The site on the insect protein BolA posed a problem of mixed chemistry. Aliphatic side chains, which are best shielded from water, lay among histidines, glutamines and strand backbone groups, which need hydrogen-bond partners when buried. A helical minibinder of 83 residues had to accommodate both. All structures and binding outcomes described here were computational predictions, and none was measured experimentally.

Target sequence: MATRVLRIRTLMQGPLSASHVDIINESHMHGVPPDSETHLKVVVVSPQFDGLSLLKRHQKVQELLKEELESGLHALSIIAKTEAEWAKMSGPVDPSPKCMGGFGK

Starting binder sequence: QRKLSASELFAIARAVRAEARRIGRYDVAGVVEAVMNNMFQVGLSPEGPDLPEETAYMNRLMAKPLRLNDRRLGRLFLRRANQ

Predicted complex (target, then binder):
């Protein structure tokens, strides 16, 4: 029986033609069972994002994962990059999402 | 329905996340945090340009998970968004 992470990876690699997929299960950080797959971060690189605004990329991923979001995926964080953008970022140059998340100080 | 600025939406999200943490709903706080990360990823920031389409979308994206996970926190969000 496929896990949620495996199902999401399949959707990114197939319909979205992703060249890179990293799915981080963050459920343990939020007071739920560590293997619950309710709080996920998806890093996805795809040529299908070429020419799309950041918002349109986000919406494209959200639509593909609609059934997961309706069946137990409660929190979804998305990083959606083109292959050109990913090549320029080879390695973690900017931890911006965590710096922004520092609103809680 | 008033239109929120990006700064206002971030402020509301921080308030709801803080309340979720205060009452022990860390699962709900995590939902809000994921939406806040998504706000950044689509080009919003508390000090950046007001991107109306992005802000409106993220406002809707935050409201749904709050209602599904905690009615009280969903009402808190709505009260602040309507101020």
């Amino acid at each position: 029986m496929a896990t949620r992470v495996l199902r999401i990876r399949t959707l990114m690699q197939g319909p979205l033609s992703a060249s890179h997929v990293d799915i981080i299960n963050e459920s343990h950080m939020h007071g739920v069972p560590p293997d619950s797959e309710t709080h996920l971060k998806v890093v996805v690189v795809s040529p299908q994002f070429d020419g799309l605004s950041l918002l349109k990329r986000h919406q494209k991923v959200q639509e593909l994962l609609k059934e997961e979001l309706e069946s137990g995926l409660h929190a979804l964080s998305i990083i959606a990059k083109t292959e050109a953008e990913w090549a320029k970022m080879s390695g973690p140059v900017d931890p911006s999402p965590k710096c922004m998340g520092g609103f809680g100080k | 329905q008033r239109k929120l600025s990006a700064s206002e939406l971030f402020a509301i999200a921080r308030a709801v996340r803080a309340e979720a943490r205060r009452i022990g709903r860390y699962d709900v706080a995590g939902v809000v945090e994921a939406v806040m990360n998504n706000m950044f990823q689509v080009g919003l920031s508390p000090e950046g340009p007001d991107l109306p389409e992005e802000t409106a979308y993220m406002n809707r994206l935050m409201a749904k998970p709050l209602r599904l996970n905690d009615r009280r926190l969903g009402r808190l969000f709505l009260r602040r968004a309507n101020q």

The starting design met the target with its second and third helices. On helix 2, Y26 and D27 engaged the target's H30, with D27 also reaching H39, while V31 and A34 rested on the target's H74 and A75. Further along, N38 hydrogen-bonded to the backbone of target L76 and I78, Q41 lay against target I79, and V42 against target L54, L55 and H58. From helix 3, E53, E54, Y57 and M58 covered the target helix around L55 and H58. Every mutation was made in the binder, and each trial was built on and compared with the best design so far, called the baseline.

## Trial 1

The mutations R17A, G30A and F40L were together predicted to weaken binding. Binder positions 17 and 40 had no steady target contact before or after. The new methyl group at position 30 packed against target H30, which glycine had only grazed, but binder Y26 lost its packing on that histidine and D27 lost its backbone hydrogen bond to it. The methyl may have displaced the target loop, although it was not tested alone.

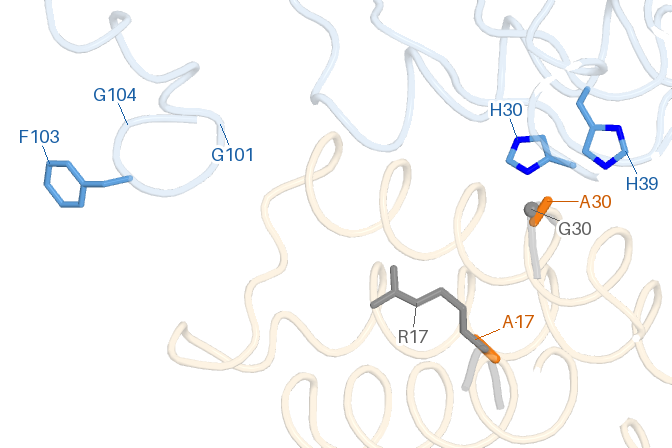
G30A and R17A near target H30 and H39, with old side chains in gray, new ones in orange and target residues in blue. Only one of the repeated predictions is pictured each time, with dashes for its possible hydrogen bonds; only those that persist from model to model count as bonds in the text.

## Trial 2

With R17Q, A34V and P46W, the modelled interface deteriorated sharply. The variant could not be placed reliably on the target. Of the three original residues, only A34 had made steady contact, against A75 on the target strand. A branched valine may have been too bulky there, though tryptophan in place of a loop proline could also have disturbed the binder.

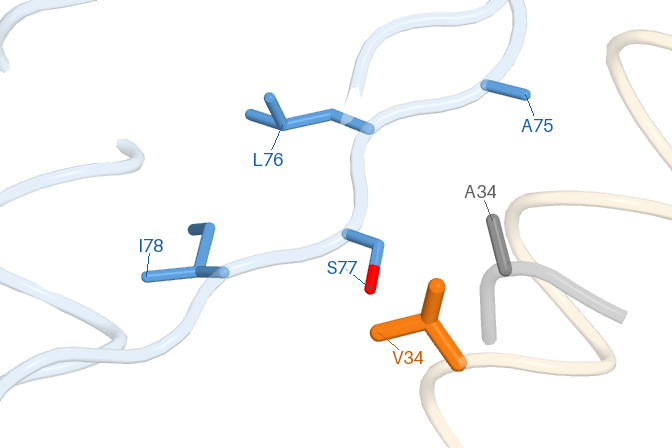
A34V overlaid on the baseline pose, beside target A75, L76, S77 and I78.

## Trial 3

Predicted affinity was much lower for G30D, A34L and F40Y. Binder D30 hydrogen-bonded to target H30, L34 packed on target H39 as well as A75, and Y40 stayed out of contact. These gains came with the loss of Y26 packing on target H30 and of the D27 hydrogen bonds to target H30 and H39. The larger side chains plausibly held this end of helix 2 away from its original partners.

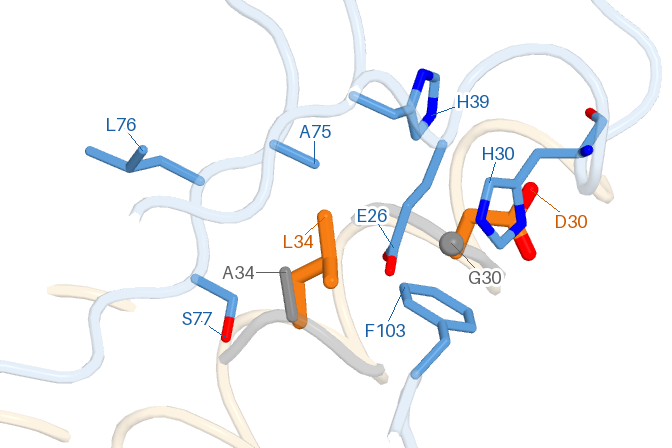
A34L and G30D with target H30, H39 and A75.

## Trial 4

A34Q alone was predicted to weaken binding. Where alanine had rested only on target A75, glutamine also packed on L76 and S77 and hydrogen-bonded to E26 and the L76 backbone. Farther along the helix, however, binder V42 lost contact with target L54. The longer side chain may have shifted the helix, trading hydrophobic packing for polar bonds that offer little gain over bonds to water.

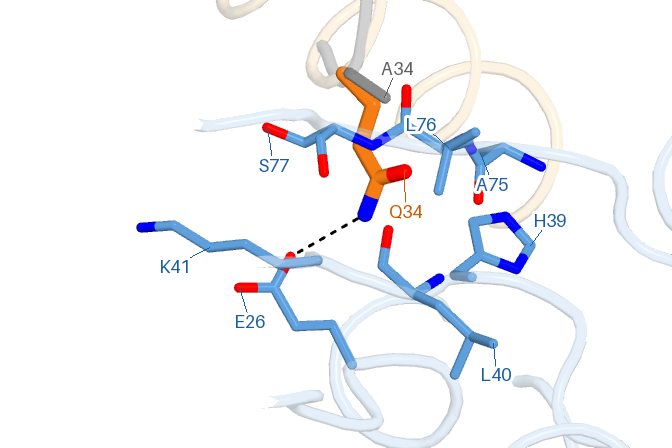
A34Q among target E26, A75, L76 and S77.

## Trial 5

E33L left predicted affinity essentially unchanged. Glutamate and leucine both made only glancing contact with target H30, so the added hydrophobic surface apparently had little to bury itself against. The mutation was not retained.

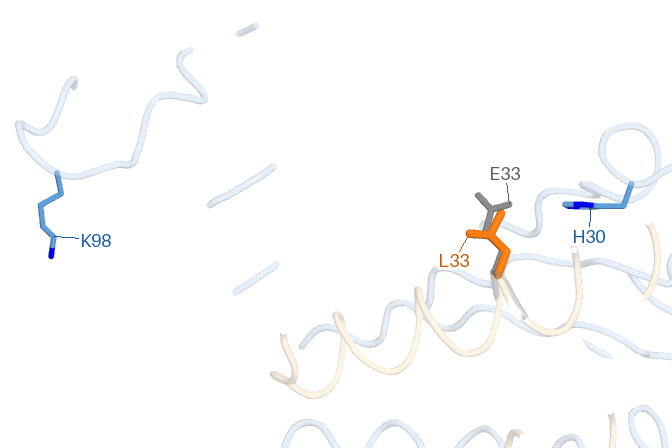
E33L near target H30 and K98.

## Trial 6

The combination R14H, A34I and E54D was predicted to weaken binding greatly. No dependable pose emerged. In the baseline, binder R14 had no steady contact, while A34 packed on target A75 and E54 on target L55. Crowding by isoleucine would fit the earlier substitutions at position 34, but the shorter reach of aspartate could also have contributed.

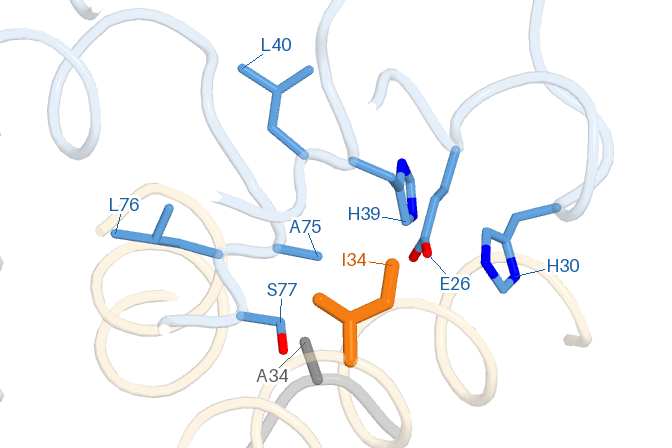
A34I overlaid on the baseline pose, near target H39, A75, L76 and S77.

## Trial 7

After F10L, the modelled interface was about as good as before. Neither residue at this helix 1 position contacted the target steadily. Binder A34 gained packing on target S77 without evident benefit, and the baseline kept its phenylalanine.

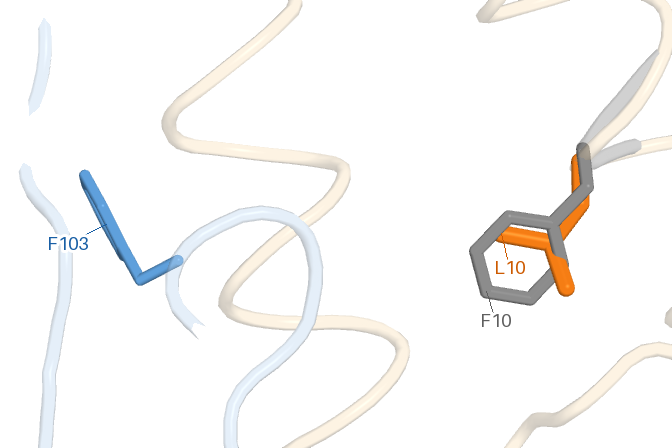
F10L with target F103.

## Trial 8

Predicted affinity was lower with E54I. Isoleucine packed on target L55 as glutamate had, but binder V42 again lost target L54. Although a hydrophobic residue might seem the natural partner for leucine, the long, flexible stem of glutamate may have fitted better than a side chain branched close to the backbone.

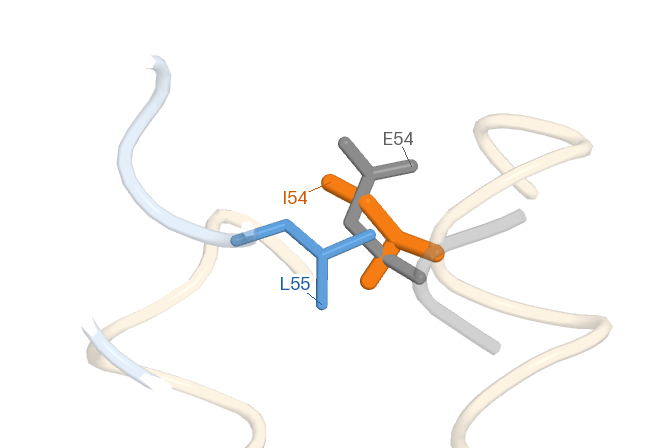
E54I beside target L55.

## Trial 9

With S5T, Q41E and L68R, the modelled interface improved. Binder position 5 remained out of contact, and E41 preserved the packing of glutamine on target I79. Arginine at position 68 reached the backbone of target L69 and formed a hydrogen bond, whereas leucine had made no steady contact. That bond was a plausible source of the gain, but no mutation was isolated. All three entered the baseline.

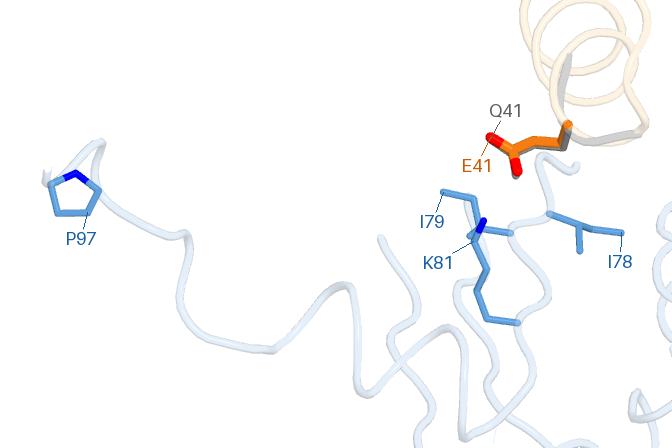
Q41E near target I78, I79 and K81.

## Trial 10

K64H made no appreciable difference to predicted binding. Neither lysine nor histidine at this helix 3 position held a target contact, which suggested that it lay outside the working interface. Lysine was kept.

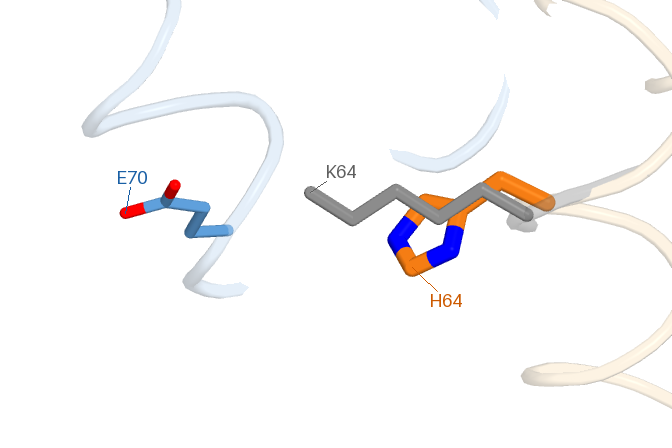
K64H with target E70.

## Trial 11

The modelled interface deteriorated with V31A, E41T and K64R. Binder V31 had packed on target H74, which alanine only brushed. T41 exchanged packing on target I79 for a hydrogen bond to the I78 backbone, and R64 made no steady contact. Binder Y57 also lost its packing on target H58. The two shortened side chains probably gave up more than the new bond returned.

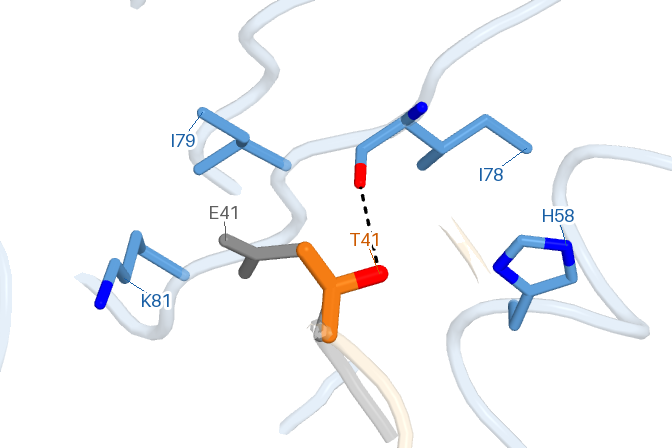
E41T with target H58, I78, I79 and K81.

## Trial 12

For D27N, predicted affinity was about the same. The hydrogen bonds to target H30 and H39 both survived. They used the binder's main chain, which probably explained why removing the side-chain charge mattered so little. The baseline retained aspartate.

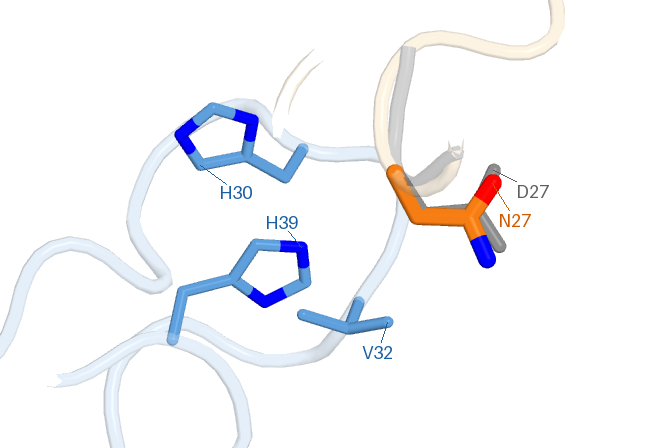
D27N beside target H30, V32 and H39.

## Trial 13

E54K, M58R and R68K gave a much lower predicted affinity. The pose became uncertain, so new contacts could not be assigned. The original residues had packed on target L55, packed on target H58 and bonded to the target L69 backbone, respectively. Positive charges may have suited the first two sites poorly, particularly since the target sequence carried K56 and R57 between those partners.

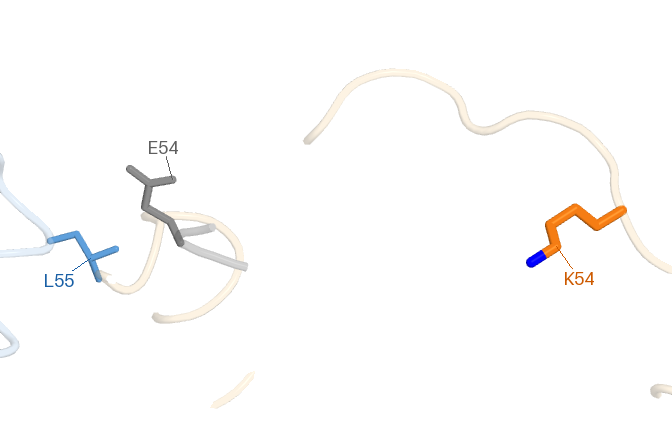
E54K overlaid on the baseline pose, next to target L55.

## Trial 14

The modelled interface deteriorated markedly after E54D, Y57F and M58L, conservative as they looked. Binder D54 no longer reached target L55, and L58 lost the contact methionine had made with target H58. F57 kept target L55 but lost the tyrosine's packing on H58 and Q59. Binder N69 gained packing and a backbone hydrogen bond at target H74, which did not compensate. Helix 3 seemed to need the reach of its original side chains.

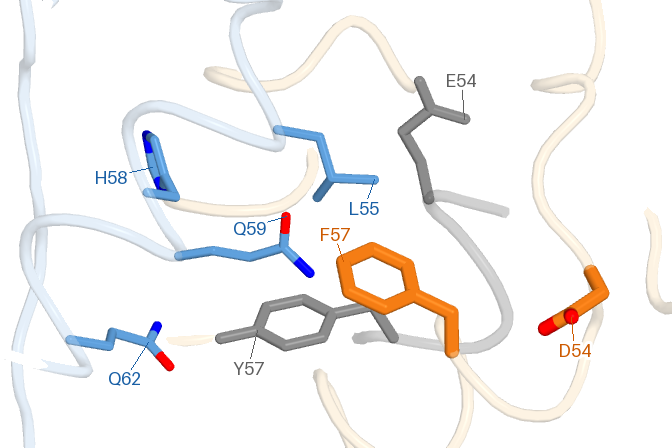
Y57F and E54D facing target L55, H58, Q59 and Q62.

## Trial 15

Together, N37H, V42Y and R68Y were predicted to weaken binding severely. The variant had no trustworthy placement. Binder V42 had nestled against target L54, L55 and H58, where tyrosine may not have fitted. The trial also removed the arginine that bonded to the target L69 backbone and enlarged N37, which had just touched target S77, so the cause remained unresolved.

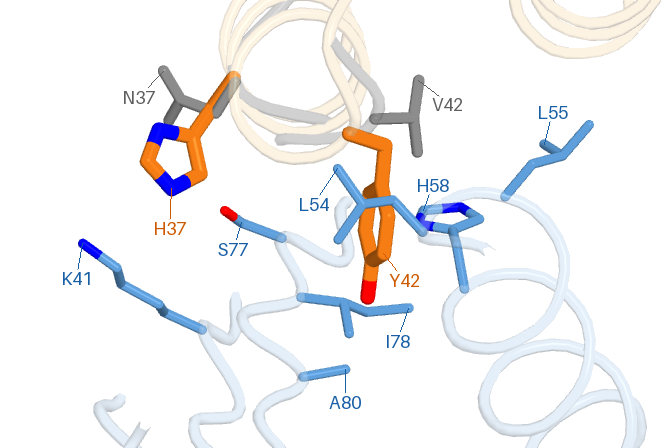
V42Y and N37H overlaid on the baseline pose, with target L54, L55, H58 and S77.

## Trial 16

Predicted affinity was far lower with V31D, E53P and L61V. No well-defined complex was obtained. Aspartate put a charge where binder V31 had packed on target H74, and proline, which lacks an amide hydrogen, may have distorted helix 3 where E53 had met target L55. Binder L61 had only skimmed target H58 and Q62, making it a less obvious cause.

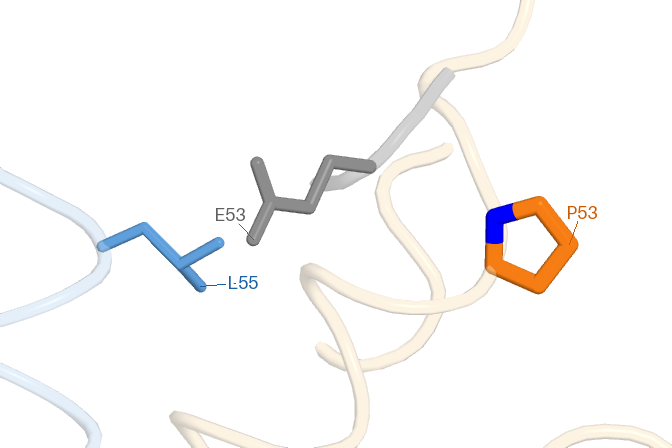
E53P overlaid on the baseline pose, beside target L55.

## Trial 17

D27W, G30L and N38E caused a large deterioration of the modelled interface. The binding geometry was too uncertain to interpret. The first two mutations added bulk near target H30. The third replaced the asparagine that had packed on target H58 and bonded to the backbone of L76 and I78. Its amide could both donate and accept hydrogen bonds, whereas a charged glutamate side chain can only accept, a likely mismatch with the strand.

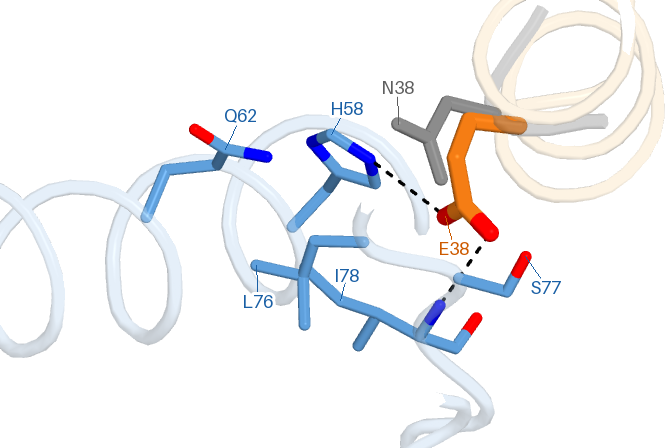
N38E near target H58, L76, S77 and I78.

## Trial 18

Binding was predicted to be much weaker with E41I, E54L and Y57Q. This variant also lacked a reliable pose. Binder E41 and E54 had packed on target I79 and L55, and Y57 had spanned target L55, H58 and Q59. Loss of that broad aromatic surface may have mattered, and the two added hydrophobic residues did not rescue the combination.

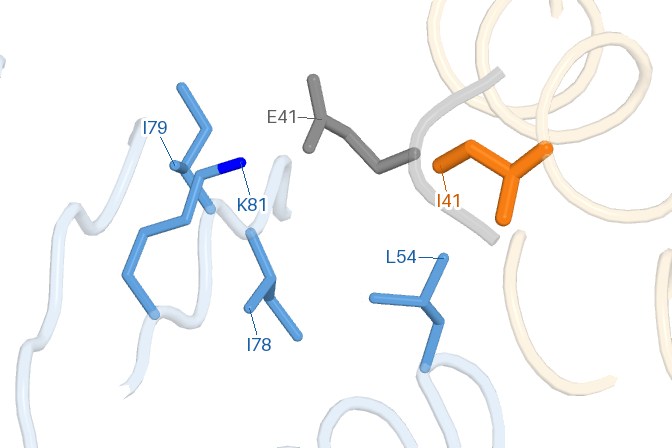
E41I overlaid on the baseline pose, with target L54, I78, I79 and K81.

## Trial 19

P65R was predicted to strengthen binding. Proline had scarcely touched target H74, whereas arginine hydrogen-bonded to target Q62 and packed on target L69. Binder N69 also gained packing on target H74. Arginine plausibly suited this mixed patch by offering both an aliphatic stem and a polar tip, and removing proline may have regularized helix 3. The mutation was carried forward.

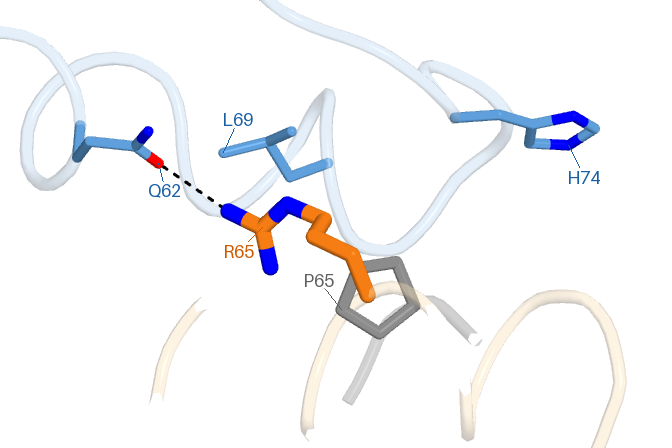
P65R with target Q62, L69 and H74.

## Final design and preferences of the site

The best design overall came from trial 19 and carried S5T, Q41E, P65R and L68R. It had a confidently modelled interface and higher predicted affinity than the starting design. In this complex, binder N37 and N69 hydrogen-bonded to target S77 and H74, respectively, while the earlier R68 bond was no longer among the steady contacts.

Final binder sequence: QRKLTASELFAIARAVRAEARRIGRYDVAGVVEAVMNNMFEVGLSPEGPDLPEETAYMNRLMAKRLRRNDRRLGRLFLRRANQ

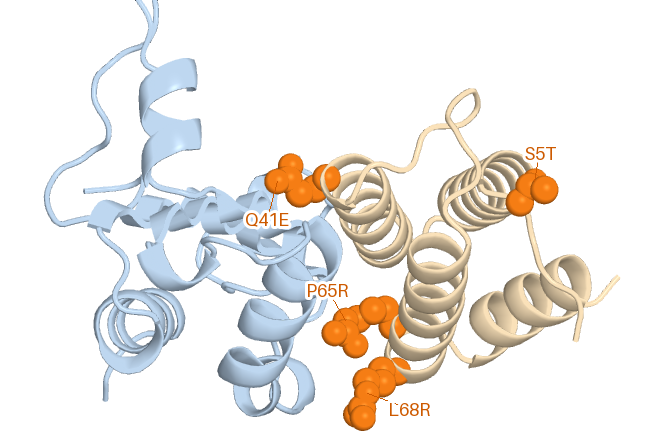
The final complex, with the target in pale blue, the binder in pale orange and side chains differing from the start as orange spheres.

On helix 2, the predictions favored small residues at binder positions 30 and 34, with Y26 and the main chain of residue 27 engaging target H30. They also favored valine at 31 against target H74, an asparagine amide at 38 for the strand backbone, a long side chain at 41 over target I79, and compact valine at 42 against target L54, L55 and H58. On helix 3, they favored keeping E53, E54, Y57 and M58 over the target helix, with arginine at 65 reaching target Q62 and L69.

The changes to avoid, according to the predictions, were added bulk at binder positions 30, 34 and 42, shorter or branched replacements in the helix 3 cluster, and new contacts gained at the expense of existing ones. Only A34Q, E54I and P65R shifted predicted binding as single mutations, so the other preferences remained inferences from combined changes and modelled contacts.